A lone methionine sits within this binding site, on a strand that runs beside a helix bearing several acidic side chains. The site belongs to a DUF1795 domain-containing protein from Pseudonocardiaceae, and the binder is a nanobody. Every structure and outcome here is computed, so each is a prediction of binding rather than a measurement.

The target: MATTIPVPIEFSLPTGWQAAPPDEVGSPNVAFVALKPPAVNGFTSNITISGEVRPDVPLTDIADEALAKLQAEVAQMKVGKRSEHGTPENPGLTQAVRMLIVANGRQMDVAQLQVFLGMQDVRNPQQQAVLHLVLTADSDEFERVVSDFQQFIETVRPDTGAQNNNGGYR

The starting nanobody: EVQLVESGGGLVQPGGSLRLSCAASGYPVSRLITGWYRQAPGKGREFVAAILTSGKTFYADSVKGRFTISRDNSKNTVYLQMNSLRAEDTAVYYCAAAPATPDSDRYWGQGTQVTVSS

Modelled complex:
Amino acid sequence: MATTIPVPIEFSLPTGWQAAPPDEVGSPNVAFVALKPPAVNGFTSNITISGEVRPDVPLTDIADEALAKLQAEVAQMKVGKRSEHGTPENPGLTQAVRMLIVANGRQMDVAQLQVFLGMQDVRNPQQQAVLHLVLTADSDEFERVVSDFQQFIETVRPDTGAQNNNGGYR
Amino acid sequence: EVQLVESGGGLVQPGGSLRLSCAASGYPVSRLITGWYRQAPGKGREFVAAILTSGKTFYADSVKGRFTISRDNSKNTVYLQMNSLRAEDTAVYYCAAAPATPDSDRYWGQGTQVTVSS
Repeated sequence: MATTIPVPIEFSLPTGWQAAPPDEVGSPNVAFVALKPPAVNGFTSNITISGEVRPDVPLTDIADEALAKLQAEVAQMKVGKRSEHGTPENPGLTQAVRMLIVANGRQMDVAQLQVFLGMQDVRNPQQQAVLHLVLTADSDEFERVVSDFQQFIETVRPDTGAQNNNGGYR
Repeated sequence: EVQLVESGGGLVQPGGSLRLSCAASGYPVSRLITGWYRQAPGKGREFVAAILTSGKTFYADSVKGRFTISRDNSKNTVYLQMNSLRAEDTAVYYCAAAPATPDSDRYWGQGTQVTVSS
């Protein structure tokens, strides 16, 4: 089954980031992956995008569920700052996670910044879509790439044809 | 500081039931996000179920309808009721928990063996 995002979106990758097929880079359950070479301590920084329809579920519950599921994949995990933002119609939640993962018998110290964005269909407000946008990087590289991710998040928006059509005369 | 002790594992026939317990100490279980995880030999660890501080529960698709996670605050314990057990449920089951506050550690129990064999 193809992995898709339930709402069409557009975005721009920051300089130095390259799209990669999710299946070819071991992330078949996400809709989009971008990488920033070179690897640091054997880990290549990446941005992933996935999405789901979650009617009437607050982002805090979705974020907590994500942490519970992630704990299966990591040796140790520490949750850092969580910030809620946005509007009631388009809520957002950002949380930081630091973790020890095991790959090929080696422990790697990586950090994530996880962003959850809610999008509500104005004609059917019970159909909330949630985007899950994640930066993952080696802990030594994380501070160097976090600003790239923040710029990327600012470019993410719904892809509606009406905005482009209206902009032609305005 | 948070310690978790699992119990209730054992040998059971297919179709049988077991109830696992995860007794917490050092922190009130009502303020923990607690989950159950399992690992079969030669396989990766997988998520089974979780209960949030709000009481909301989540399950892996493979166990929905058969397993129920619950919490007893007076005994500071989280349970996993496992019904309609199958051979593929054979694994070491671990509970794990963390406070719902930022910058908190995650804690694991030592595990309890569940074996489903005819």

Numbering is sequential along each chain, with no antibody scheme applied. At the start, the nanobody's CDR1, CDR2 and framework cover the target's helix from Asp61 to Ala72, while CDR3 meets the target's strand from Met77 to Val79. Each design is built on, and compared with, the best design so far.

Q: Is the S104L variant predicted to bind the target more weakly than the starting design, or more strongly?

A: More weakly, the prediction says. Ser104 in CDR3 brushes the target's Met77, Lys78 and Val79, whereas leucine only grazes Val79. The greasier side chain apparently finds nothing to bury itself against.

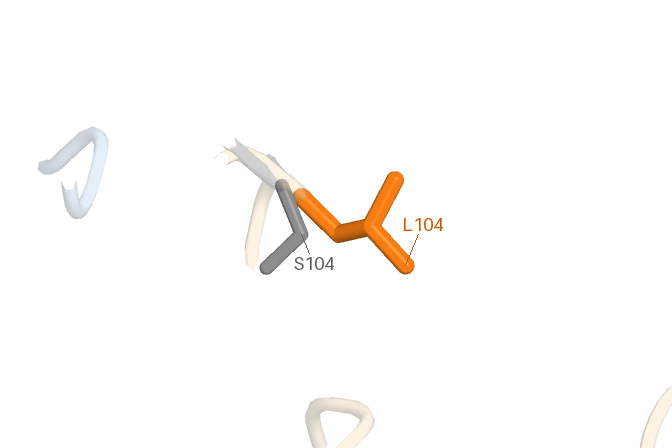
S104L, with the old side chain gray and the new one orange; target residues, blue in these close-ups, are too distant to appear. In every panel, a dashed line is a polar contact in that particular model; the text counts only contacts that most of the models share.

Q: Would swapping in P102L improve our hit?

A: No, it is a predicted setback. Pro102 in CDR3 lightly touches the target's Val79 and Gly80, while leucine settles against Lys81 and Arg82. These firmer contacts don't explain the loss, but proline's stiffening of the loop may be worth more.

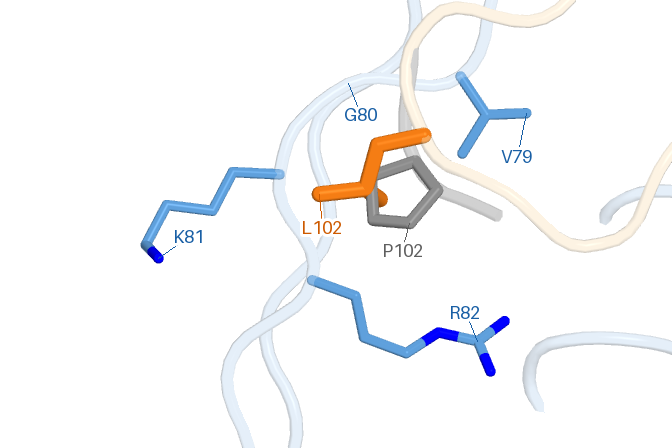
P102L beside the target's Val79, Gly80, Lys81 and Arg82.

Q: Does D103R favor predicted binding or disfavor it?

A: It strongly disfavors predicted binding. Asp103 in CDR3 forms a backbone-to-backbone hydrogen bond with the target's Val79, and the arginine variant has no reliable placement on the target. A positive charge is plausibly unwelcome near the target's Lys78 and Lys81.

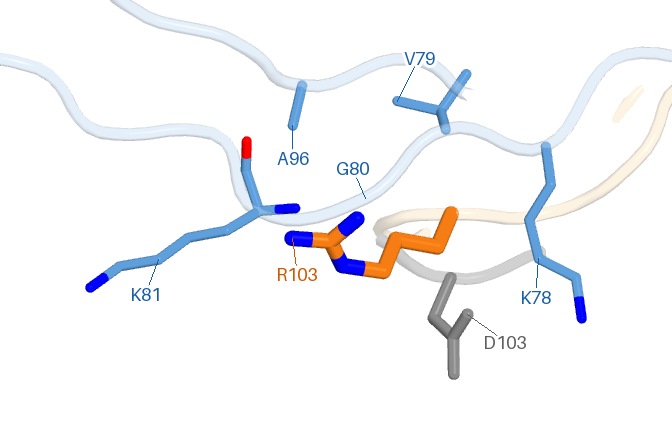
D103R laid onto the earlier design's pose, with the target's Lys78 through Lys81.

Q: What is Y107R expected to do to binding?

A: Likely diminish it. Neither tyrosine nor arginine at this CDR3 position keeps a lasting contact with the target, so the interface offers no explanation.

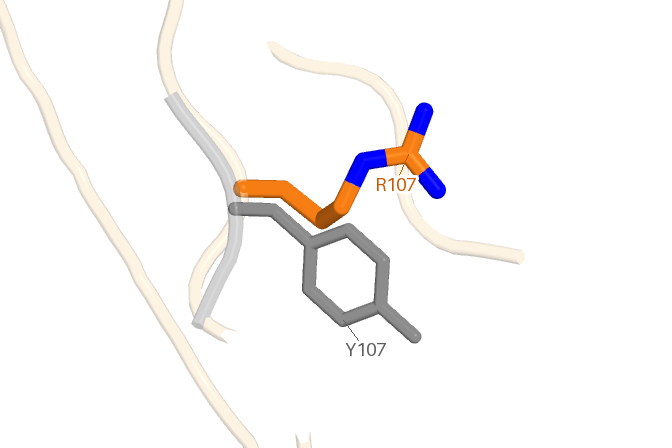
Y107R, with no target residue near enough to draw.

Q: F58V: keep or toss, binding-wise?

A: Keep; predicted binding improves greatly. Phe58 in CDR2 rests against the target's Glu65, and valine preserves that contact with less bulk. Over in CDR3, Asp103 gains a backbone hydrogen bond to the target's Lys78. The smaller side chain may let the whole nanobody seat better. This becomes the best design so far.

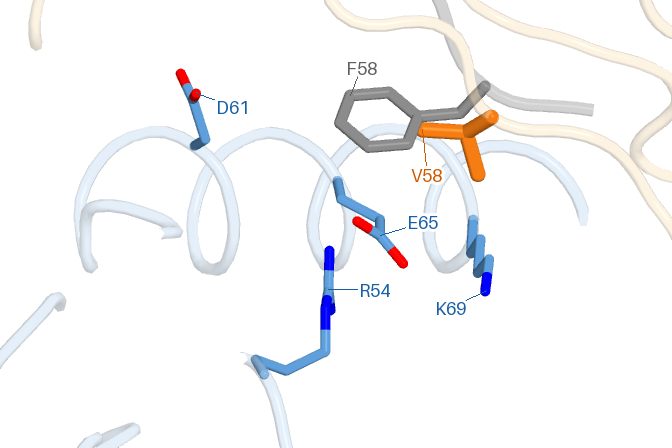
F58V with the target's Arg54, Asp61, Glu65 and Lys69.

Q: Is the A50Y variant predicted to bind more weakly than the best design so far, or more strongly?

A: Much more weakly, as modelled. Ala50 in CDR2 just reaches the target's Ala68, and with tyrosine no convincing complex emerges. Where two alanines meet, there is probably little room for a ring.

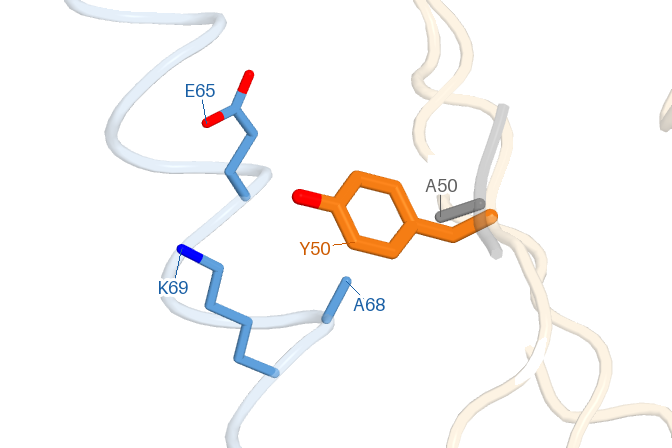
A50Y facing the target's Glu65, Ala68 and Lys69.

Q: Would switching to L52Y improve our hit?

A: No, the predicted setback is large. Leu52 in CDR2 lies against the target's Asp61 and Asp64, while the tyrosine variant cannot be placed with confidence. Leucine's branched shape seems to suit this stretch of helix better than a long, flat side chain.

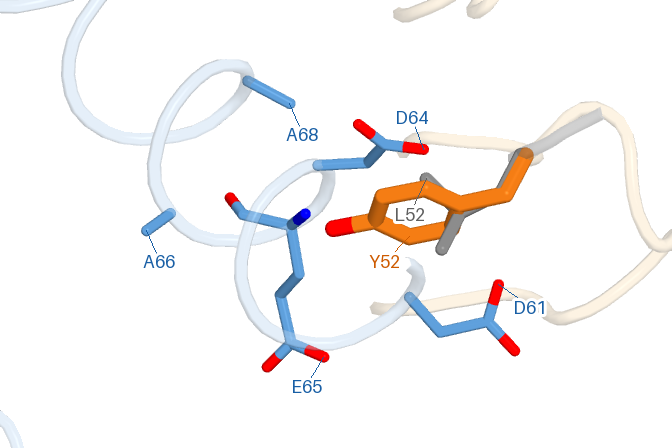
L52Y laid onto the earlier design's pose, near the target's Asp61, Asp64 and Glu65.

Q: Does S54Y favor computed binding or disfavor it?

A: It heavily disfavors binding, as modelled. The nanobody's Ser54, in CDR2, hydrogen-bonds to the target's Asp61, and tyrosine leaves the binding mode uncertain. Tyrosine also has a hydroxyl, but probably holds it too far from the backbone to do serine's job.

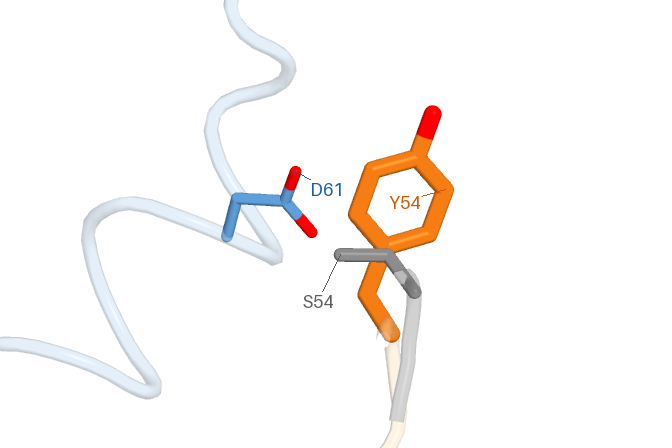
S54Y next to the target's Asp61.

Q: What is L52F expected to do to binding?

A: Likely diminish it sharply. In place of leucine's fit against the target's Asp61 and Asp64, there is again no dependable complex. Phenylalanine lacks tyrosine's hydroxyl, which points to the ring itself as the problem.

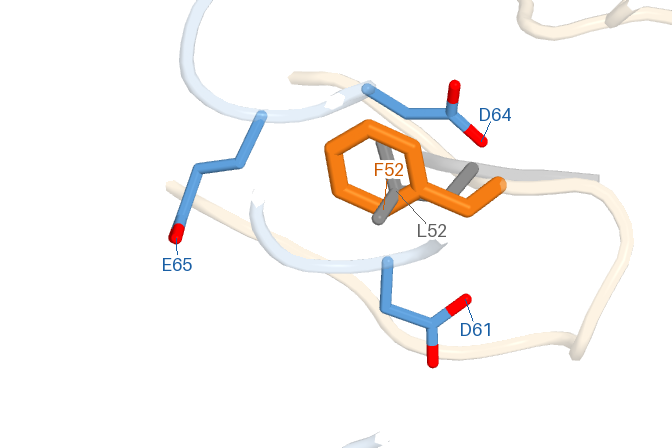
L52F with the target's Asp61, Asp64 and Glu65.

Q: I33K: keep or toss?

A: Toss; predicted binding is far worse. Ile33 in CDR1 leans on the target's Asp64, and the lysine variant finds no settled position. A salt bridge looks tempting on paper, but this spot seems to need compact, nonpolar packing.

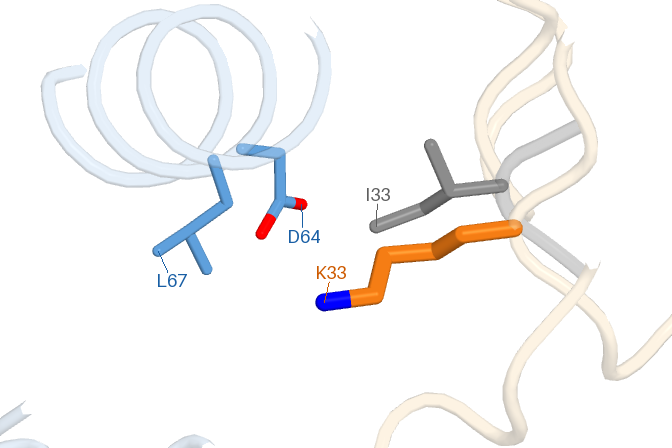
I33K near the target's Asp64 and Leu67.

Q: Is the I33Y variant expected to bind more weakly or more strongly?

A: Far more weakly, by prediction. Tyrosine also gives no trustworthy complex to replace the one where isoleucine meets the target's Asp64. With both a charged chain and a ring faring badly, the space probably suits isoleucine's size and shape.

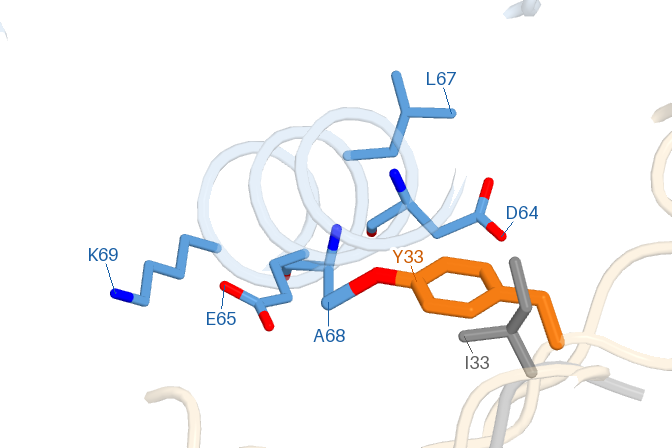
I33Y with the target's helix, including Asp64, Leu67 and Ala68.

Q: Would combining V58K, P102E, D103N and S104G improve our hit?

A: No, it is a major predicted setback. In CDR2, Lys58 only skims the target's Glu65, where valine sits snugly. In CDR3, Glu102 grazes the target's Val79 and Gly80 but loses proline's light touch on Lys81. Asn103 gives up aspartate's hydrogen bonds to the target's Lys78 and Val79, though Gly104 takes over the backbone pairing with Val79.

Elsewhere, the nanobody's Ile33 reaches the target's Leu67 and its Thr53 bonds to Asp64, but framework Phe47 lifts off the target's Ala68 and Lys69. The binder appears to shift, and no single substitution can be blamed.

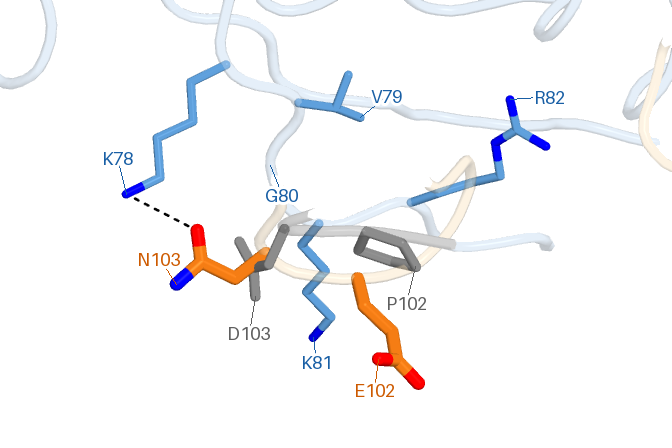
D103N and P102E along the target's Lys78 through Arg82.

Q: Do I33N, L52K, P102Y and R106V together favor predicted binding or disfavor it?

A: They strongly disfavor it in the prediction. No credible complex remains. The set removes Ile33 and Leu52 from the target's helix, Pro102 from beside its strand, and Arg106, which hydrogen-bonds to the target's Gln71 and lies against Met77. The first three positions have each fared badly when changed alone, so there are several suspects.

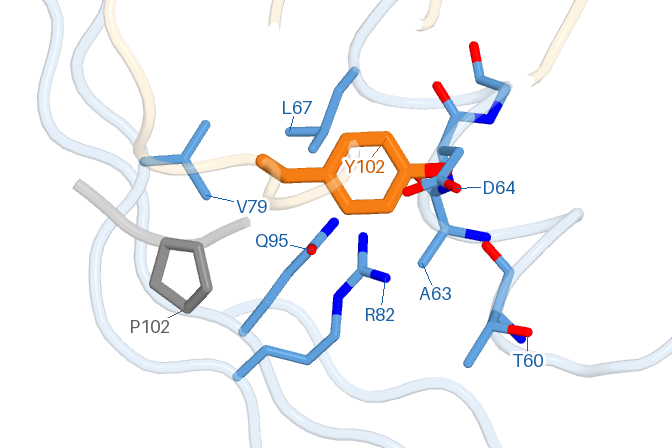
P102Y laid onto the earlier design's pose, among target residues including Asp64, Leu67, Val79 and Arg82.

Q: What is K56R expected to do to binding?

A: Likely enhance it. Lys56 in CDR2 rests against the target's Asp61. Arginine keeps that contact, forms a salt bridge with the same aspartate and extends to the target's Val57. Its broad guanidinium group plausibly covers more surface while retaining the complementary charge. The best design so far now carries F58V and K56R.

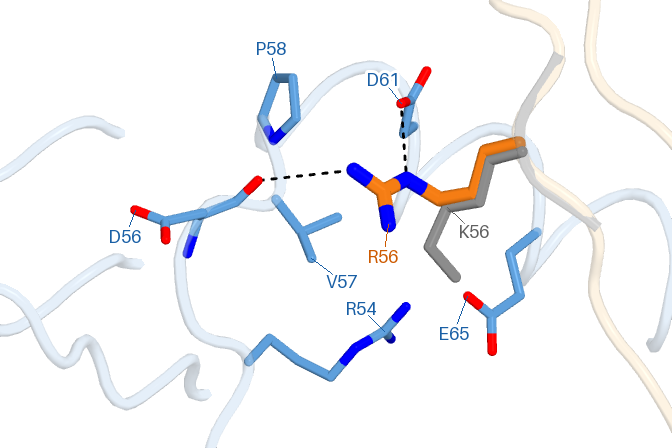
K56R with target residues including Val57, Pro58 and Asp61.

Q: A100P: keep or toss?

A: Either; predicted binding is about the same. Ala100 in CDR3 has no persistent contact with the target, and proline adds only a faint one with Asp64, apparently too little to matter. The substitution is not carried forward.

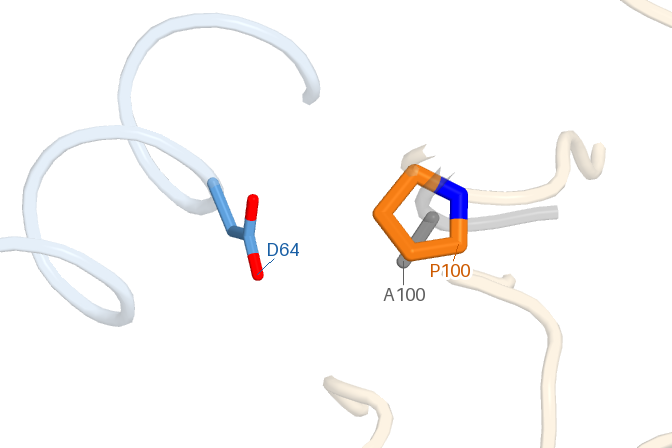
A100P near the target's Asp64.

Q: Is a variant with A98V, P99A, A100P and R106N predicted to bind more weakly or more strongly?

A: More strongly, the prediction says. Within CDR3, positions 98 to 100 previously had no stable hold on the target. Now Val98 brushes its Gln71 and Val79, Ala99 brushes Val79, and Pro100 sits firmly against Asp64. Asn106 keeps arginine's hydrogen bond to the target's Gln71 and its contact with Met77, and bonds to the Met77 backbone through both side chain and main chain. A short amide is well suited to an exposed strand edge.

The nanobody's Ile33 also spreads onto the target's Leu67 and Ala68, and its Tyr37 gains a hydrogen bond to Gln71, while its Arg45 loses one to that residue's backbone. A100P alone was neutral, so the gain presumably needs some of the others, though which is unresolved. All four are carried forward.

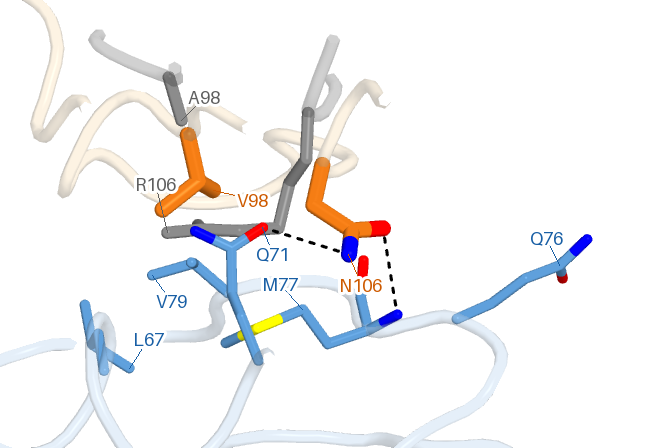
R106N and A98V with the target's Leu67, Gln71, Gln76, Met77 and Val79.

Q: Would R56K, V58K, A99P and P100A together improve our hit?

A: No, they are a predicted setback. Lys56 makes a salt bridge with the target's Asp61, which arginine no longer shows in the best design so far, but gives up Val57. Lys58 still lies against the target's Glu65, yet brings its positive charge near the target's Arg54. Pro99 loses alanine's light touch on the target's Val79, and Ala100 only grazes Asp64.

The nanobody's Val98 gains contact with Met77, but its Ile33 and Pro102 ease away from Ala68 and Gly80, respectively. Repulsion and looser packing could both contribute, and the design is set aside.

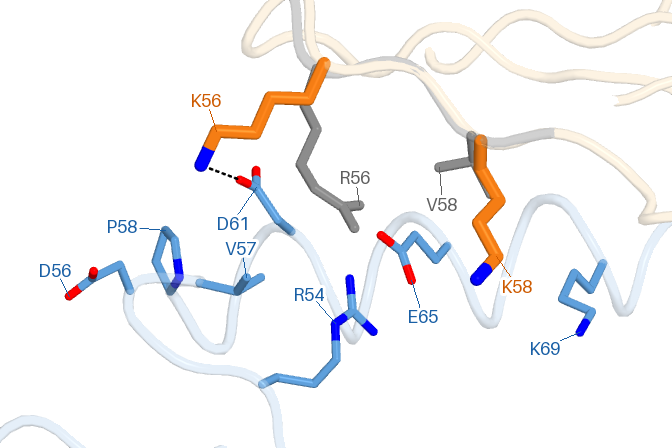
R56K and V58K with target residues including Arg54, Val57, Asp61 and Glu65.

The best design overall carries K56R, F58V, A98V, P99A, A100P and R106N. It has a confidently modelled interface and is predicted to bind far better than the start.

Its sequence: EVQLVESGGGLVQPGGSLRLSCAASGYPVSRLITGWYRQAPGKGREFVAAILTSGRTVYADSVKGRFTISRDNSKNTVYLQMNSLRAEDTAVYYCAAVAPTPDSDNYWGQGTQVTVSS

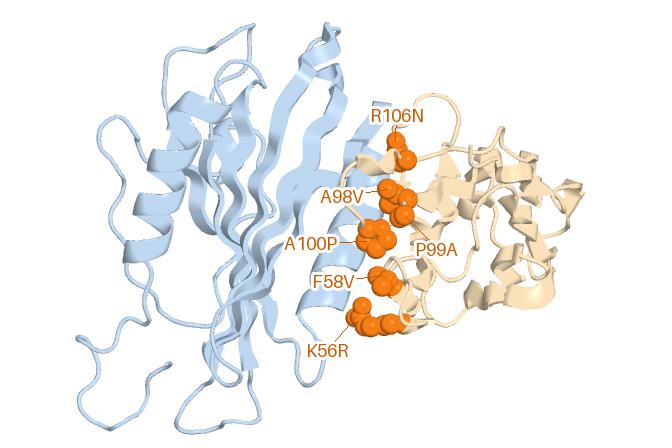
The whole final complex, with the target pale blue, the nanobody pale orange and the side chains that differ from the start as orange spheres.

So what does this target want? Along its helix, the predictions favor compact aliphatic side chains on the binder: Ile33, Ala50, Leu52 and Val58. The target's Asp61 is well served by the binder's Ser54 and Arg56. Framework Tyr37, Phe47 and Trp108 cover the helix from Ala68 to Ala72, though none was varied.

Along the target's strand, the predictions favor backbone pairing and an acidic CDR3. The binder's Asn106 bonds to Met77, its Asp103 and Ser104 pair with Val79, and its Asp103 and Asp105 form salt bridges with Lys78. Pro102 and Tyr107 are best left in place, and Val98, Ala99 and Pro100 are supported as a set with Asn106.

The predictions argue against aromatic rings at binder positions 33, 50, 52, 54 and 58, leucine at 102 or 104, and arginine at 103. They also discourage adding lysine simply because the helix is acidic: it fares badly at position 33, and both combinations containing it at 58 lose ground.